Substitutions in a minibinder directed at a Penicillium DUF427 domain-containing protein

The target is a DUF427 domain-containing protein from Penicillium.

Target sequence: MPRALAKIGNRIIAETATWKIVEHNVYFPRSAIIDDSILQGSDQSTFCSWKGYASYWHLKVDGRTLENAAWYYRDPYDAAADIKDHVAFYKDSVQIIQES

Starting minibinder sequence: LKLISEVLDVDLDEVYDKIKEKYPDAEVLGMSDIGDDVKLEIKVGDRIKYFMVYEDDNEPGIFHVLVSDLKRGLASAPPLIIVKQTDKGVEVIQ

This is the structural model for those sequences.
């Protein structure tokens, strides 16, 4: 069964049977986040000319805060509509595993 | 200098040579494997630039090279160059 996972240490923080790959990043459906309490709002925003403005989450896990370790597009441009509200993670902080 | 990755099957010394064509004064400070990707920390003049190298998701042997002034990079950026690993070496294709 196809499966994508996001892990911090041994803790699985996201899991899904359906995901998108855009520019080498795995985009998890928002519903794939196992525990919403790890998501802490961030003031950081960045701009992509074809996707729109990215918003960021800090990840609060096991007493640690991984600052700006996740991003998503709340209101993407039409070309990126299929990843609206999907969550992607920086690989320097989060291990991404794809199982076929 | 031997840049050897356990995660990418590309001649990183030749990729670095292609980076030096864009940045002739480049001096590599470090290399690390990040998941299935490689990050190069490169001094250019008085500044540090960060290069991410990854294999194309659909075409084996094709590698994207991104550059950023930020250590973590941006959530999205077009590549600086795209290269192909051939029998005769690394070739810039975009």
């Amino acid at each position: 069964m196809p499966r994508a996972l996001a892990k911090i240490g041994n803790r699985i923080i996201a899991e899904t049977a359906t995901w998108k790959i855009v520019e080498h990043n795995v985009y998890f459906p928002r519903s794939a986040i196992i525990d919403d309490s790890i998501l802490q709002g961030s003031d950081q925003s960045t701009f992509c000319s074809w996707k729109g403005y990215a918003s960021y989450w800090h990840l609060k896990v096991d007493g640690r805060t991984l600052e700006n370790a996740a991003w998503y597009y709340r209101d993407p441009y039409d070309a990126a509509a299929d990843i609206k509200d999907h969550v992607a993670f920086y690989k320097d902080s989060v291990q991404i595993i794809q199982e076929s | 200098l031997k840049l050897i990755s356990e995660v990418l099957d590309v001649d990183l010394d030749e990729v670095y040579d292609k980076i030096k064509e864009k940045y002739p004064d480049a001096e590599v400070l470090g290399m690390s494997d990040i998941g299935d990707d490689v990050k190069l920390e490169i001094k250019v003049g008085d500044r540090i630039k960060y290069f991410m190298v990854y294999e194309d998701d659909n075409e084996p042997g094709i590698f994207h090279v991104l550059v950023s002034d930020l250590k973590r990079g941006l959530a999205s950026a077009p590549p600086l160059i795209i290269v192909k690993q051939t029998d005769k070496g690394v070739e810039v294709i975009q």

All structures and binding outcomes described here are computational predictions, and none has been measured.

The first mutant, Y23K+F63Y, outperforms the starting design in silico and becomes the incumbent. Binder position 23 lies in a loop and position 63 in the fourth strand, and neither makes lasting contact with the target before or after substitution. Elsewhere, binder L66 comes to rest against target E23, while binder R72 stops packing against target D92. Any benefit is presumably indirect, and it cannot be assigned to either substitution alone.

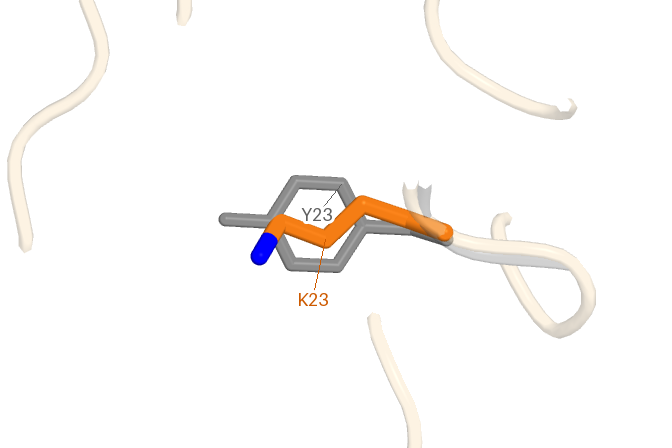
Y23K, with the old binder laid onto the new pose, the old side chain in gray and the new one in orange; target residues, blue in these close-ups, are too distant to appear. In every panel, a dashed line is a polar contact in that particular model; the text goes by what most predictions agree on, which may be fewer bonds.

D33E, in the binder's first strand, underperforms the incumbent in silico. Neither the aspartate nor the longer glutamate engages the target steadily. The recently acquired contact between binder L66 and target E23 disappears, which may contribute, although the contacts do not reveal why.

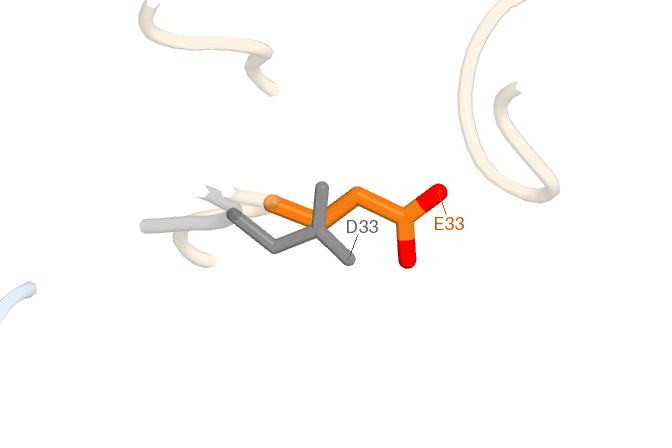
D33E, with no target residue near enough to be drawn.

K39Q+R72A underperforms by a wide margin, and no reliable complex is predicted. Binder K39, in the second strand, only grazes target Y90. The loop residue R72 does much more: it hydrogen bonds to target S93 and the backbone of E67 and N68, lies against Y90 and forms a salt bridge with D92. Alanine has neither the reach nor the charge for this, making R72A the likelier cause, though the pair does not isolate it.

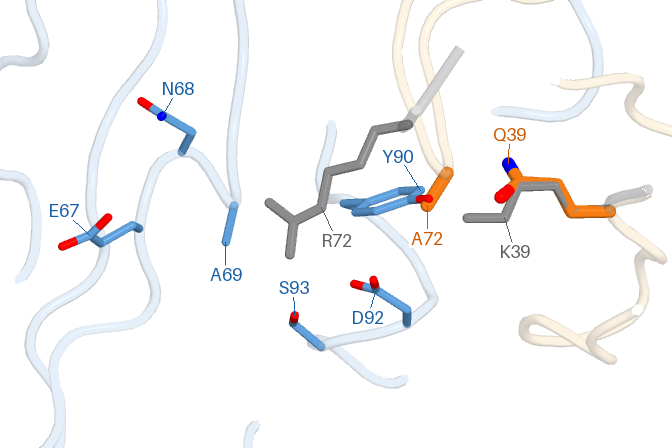
R72A+K39Q laid onto the earlier design's pose, with target E67, N68, Y90, D92 and S93.

With D37S, the design falls far below the incumbent in silico. From the second strand, binder D37 hydrogen bonds to target H24 and forms a salt bridge with target K91. Serine is shorter and neutral, and the mutant has no dependable binding mode, suggesting that a carboxylate between these target residues helps anchor the binder.

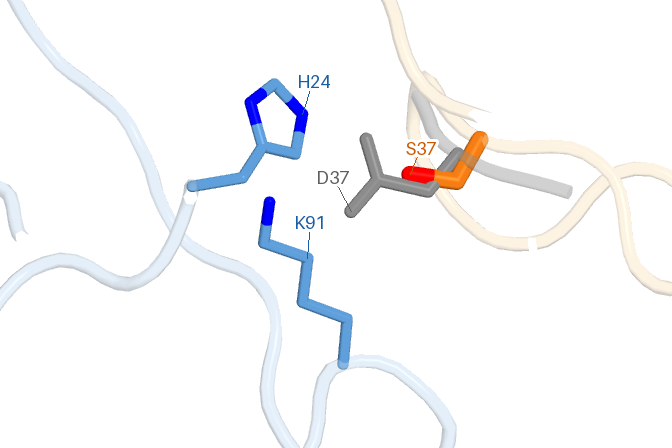
D37S beside target H24 and K91.

Y54R+D57N also underperforms heavily. In the incumbent, binder Y54 in the third strand lies against target E23 and H24, and the loop residue D57 hydrogen bonds to H24. The substitutions replace an aromatic ring with a flexible cation and neutralize the acid. Either could disturb the surroundings of the histidine, and the model no longer places the binder with confidence.

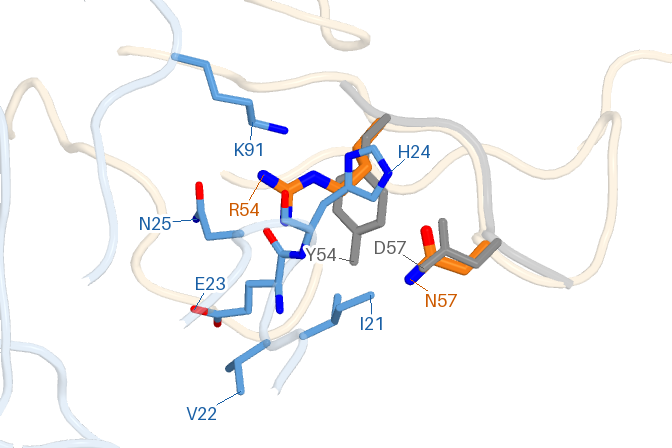
Y54R+D57N laid onto the earlier design's pose, with target I21, E23, H24 and K91.

R72M underperforms the incumbent in silico, and its placement on the target is uncertain. Methionine retains a long side chain that might lie against target Y90, but it cannot reproduce arginine's hydrogen bonds or the salt bridge to target D92. This single substitution suggests that length without the guanidinium group is insufficient.

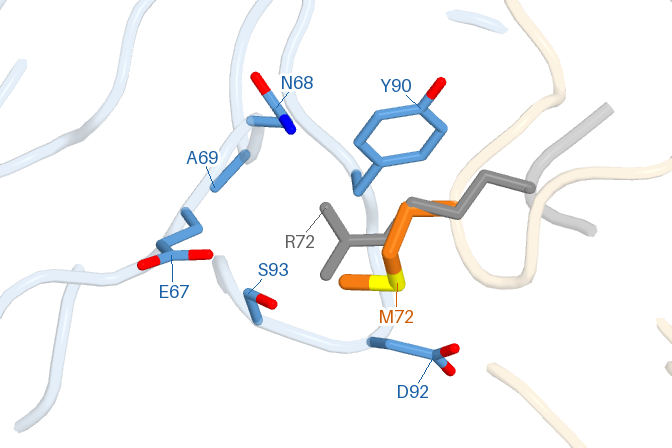
R72M near target E67, N68, Y90, D92 and S93.

A large computed decline follows R72L+A75I, again without a credible complex. Leucine removes the same polar interactions at binder position 72. In the same loop, A75 only brushes target T46, C48 and Y73, and a branched isoleucine may be too bulky there, although its effect cannot be separated from that of R72L.

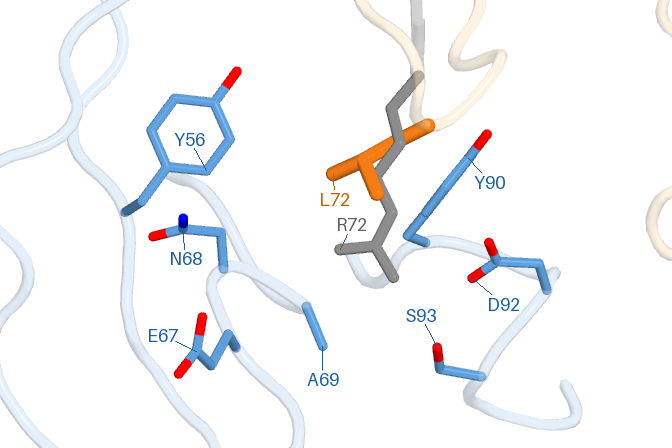
R72L laid onto the earlier design's pose, with target Y56, E67, N68, Y90 and D92.

L74P outperforms the incumbent in silico by a wide margin and is carried forward. The leucine in this binder loop makes only glancing contact with target Y56 and W71, whereas proline sits against W71. Further along, binder S76 gains a main-chain hydrogen bond with the backbone of target S49, and binder P78 settles against target W50. Proline restricts backbone rotation and pairs well with aromatic rings, so it plausibly holds the loop in a shape that suits this surface.

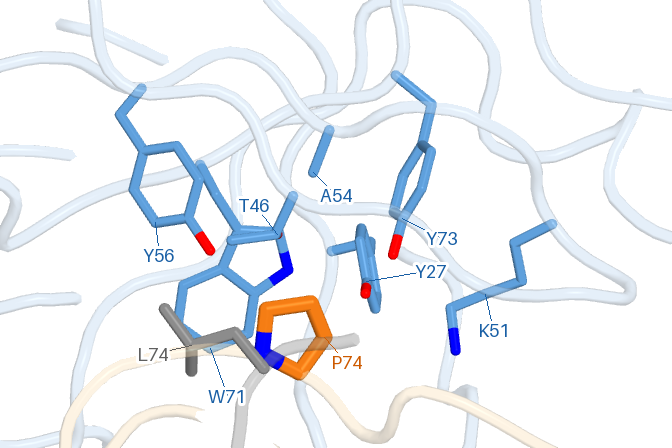
L74P among target Y27, K51, Y56, W71 and Y73.

G35A greatly underperforms the new incumbent. The loop glycine has no persistent target contact; alanine reaches target K91, but the binder shifts. Binder R72 recovers its hydrogen bond to the target N68 backbone and its salt bridge with D92, and the binder A75 backbone bonds to target N25. Meanwhile, binder L66, L70 and P74 lose their packing against target E23, T46 and W71, respectively. In this mutant the lost packing appears to outweigh the polar gains.

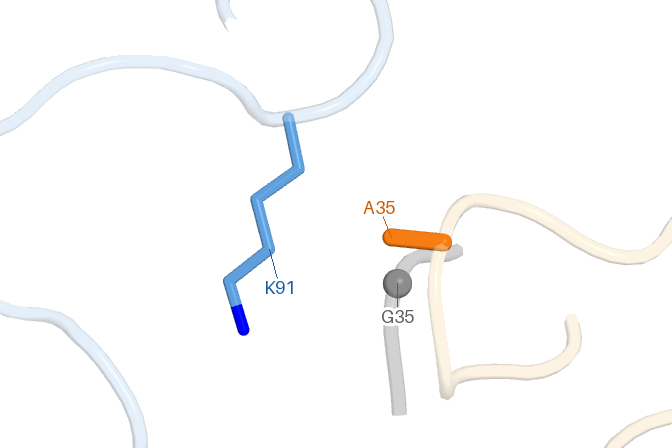
G35A beside target K91.

For L70D+P74E, the computed result is far below the incumbent's. Binder L70, a loop residue lying against target Q44 and T46, gives way to an aspartate that hydrogen bonds to Q44. Binder E74 still packs against target W71, and adds a salt bridge with K51 and a hydrogen bond to Y73, but it approaches the like charge of target E23. The binder A75 backbone also loses its hydrogen bond to K51. Repulsion, the cost of burying acids and a looser loop may all contribute.

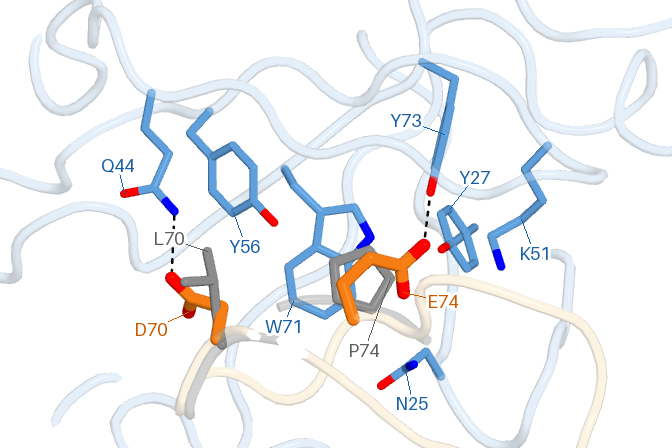
P74E+L70D with target Q44, K51, W71 and Y73.

G35A+R47E outperforms the incumbent in silico, and both substitutions are retained. Binder A35 again packs against target K91, this time with no evident shift of the binder. Position 47, in the third strand, has no lasting target contact as arginine or glutamate. Since G35A alone fares poorly, the charge reversal evidently matters in this combination, but the contacts do not explain how, and R47E is not tested alone.

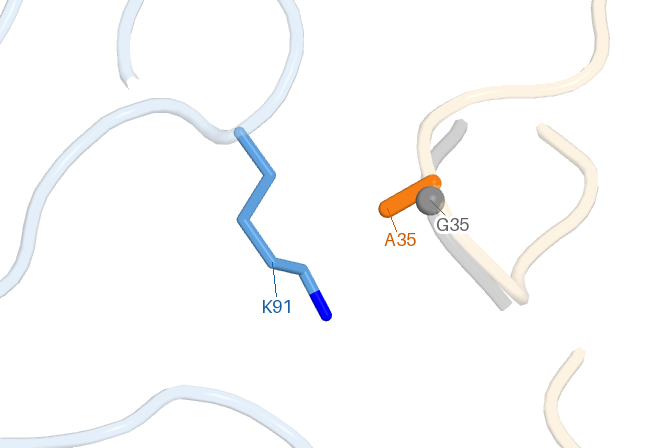
G35A, from the G35A+R47E mutant, next to target K91.

R72K+A75D underperforms severely and yields no trustworthy complex. In the incumbent, binder R72 hydrogen bonds to the target E67 backbone and lies against Y90, while the binder A75 backbone bonds to target K51. Lysine preserves the charge but lacks the flat guanidinium group, and aspartate introduces a charge where alanine may fit closely. Either could be responsible.

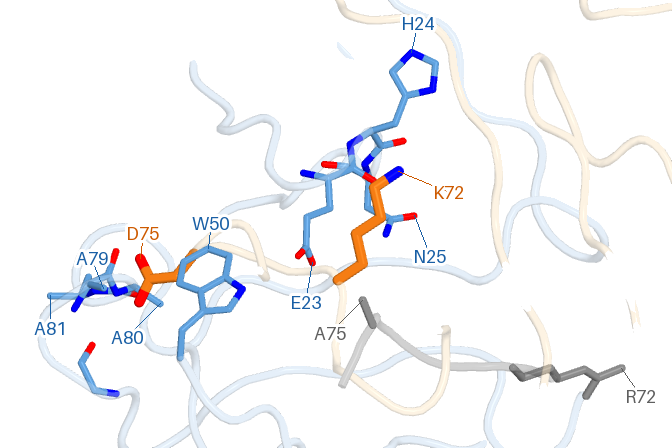
R72K+A75D laid onto the earlier design's pose, with target E23, H24, N25, W50 and Y77.

I34K, in the first strand, underperforms in silico. Binder I34 rests against target Y90, K91 and D92, whereas lysine keeps only the D92 contact. Binder D36 gains a salt bridge with K91, but binder D37 loses its hydrogen bond to target H24. A branched hydrophobic side chain seems to cover this patch better than a flexible cation.

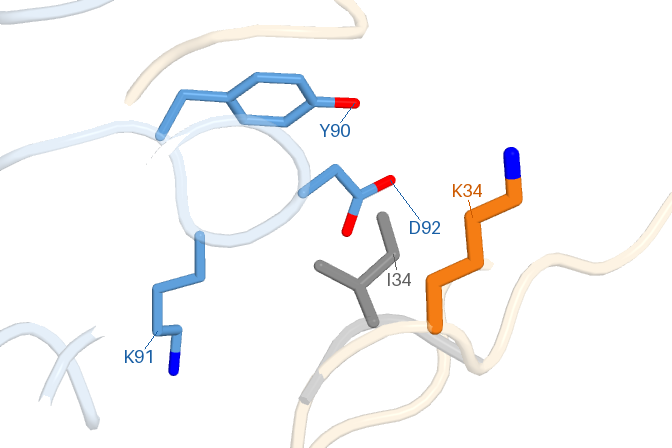
I34K against target Y90, K91 and D92.

The incumbent far outperforms Y54N in silico, and the mutant cannot be positioned reliably. Asparagine is probably too small and polar to replace the binder tyrosine's packing against target E23 and H24. With D57 left intact, this result shows that the prediction depends on Y54 in its own right.

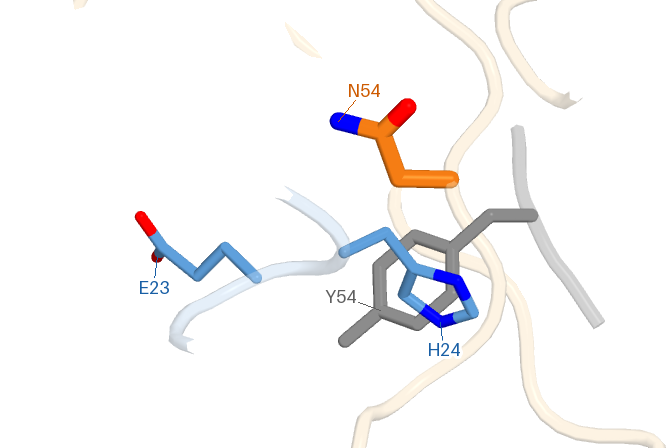
Y54N beside target E23 and H24.

R72T+G73L underperforms markedly, with no well-defined complex. Threonine is likely too short to reach the target E67 backbone and Y90 as binder R72 does. Binder G73 only skims target Y56 and W71, and leucine could crowd those rings or strain the loop, but the two effects remain unresolved.

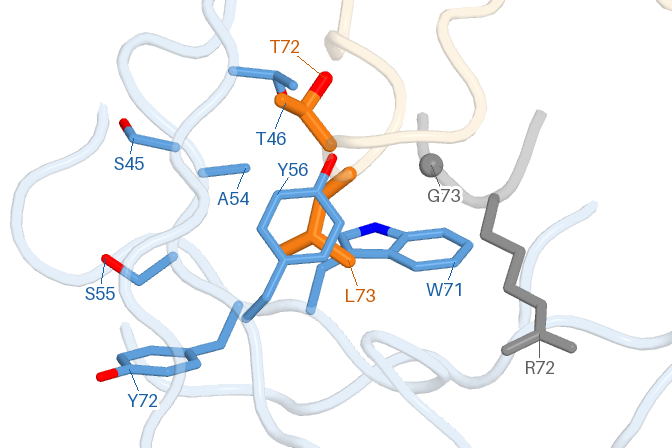
R72T+G73L laid onto the earlier design's pose, with target T46, A54, Y56 and W71.

L3F+D57E falls well short of the incumbent in silico, a large decline. Binder position 3, in a loop, stays out of steady contact with the target. At binder position 57, glutamate packs against target I21 and H24 but loses the aspartate's hydrogen bond to H24, while binder D36 gains a salt bridge with target K91. The extra methylene may misplace the carboxylate, although an indirect effect of L3F is not excluded.

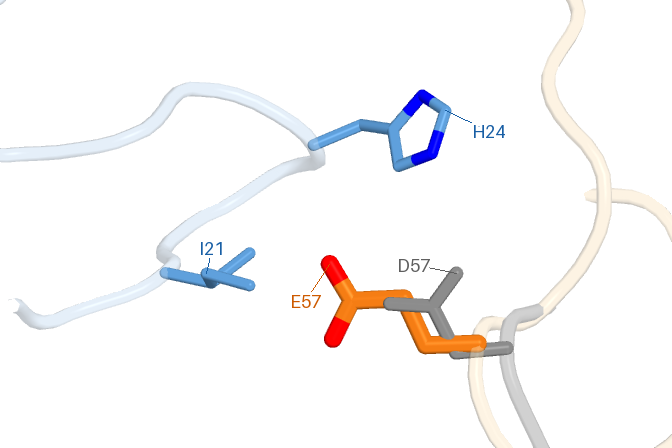
D57E near target I21 and H24.

The best design overall carries Y23K+G35A+R47E+F63Y+L74P. It far outperforms the starting design in silico, and its interface is predicted with confidence.

Final sequence: LKLISEVLDVDLDEVYDKIKEKKPDAEVLGMSDIADDVKLEIKVGDEIKYFMVYEDDNEPGIYHVLVSDLKRGPASAPPLIIVKQTDKGVEVIQ

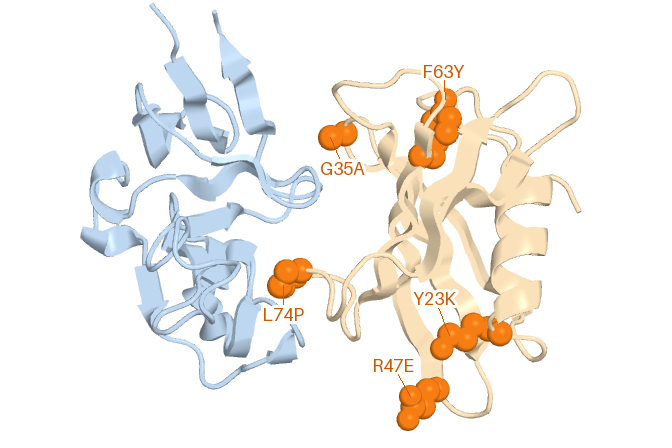
The final complex, with the target in pale blue, the binder in pale orange and the side chains that differ from the start as orange spheres.

The predictions favor a binder that surrounds target H24 with an aromatic ring at position 54 and aspartates at 37 and 57, with D37 also pairing with target K91. They favor a branched hydrophobic residue at binder position 34 against target Y90, K91 and D92, and arginine at 72 reaching the target E67 backbone and Y90. Binder A35 is favored only in the company of E47.

The other side of the modelled interface calls for a compact, largely nonpolar loop. Binder L70 covers target Q44 and T46, P74 lies against target W71 and Y73, and P78 meets target W50, while the backbones of binder A75 and S76 bond to target K51 and S49. The predictions argue against replacing R72, removing the acid at 37 or the ring at 54, and placing lysine at 34. Less certainly, because the evidence comes from paired substitutions, they discourage changing D57, adding bulk at 73 or 75, and introducing acids at 70, 74 or 75.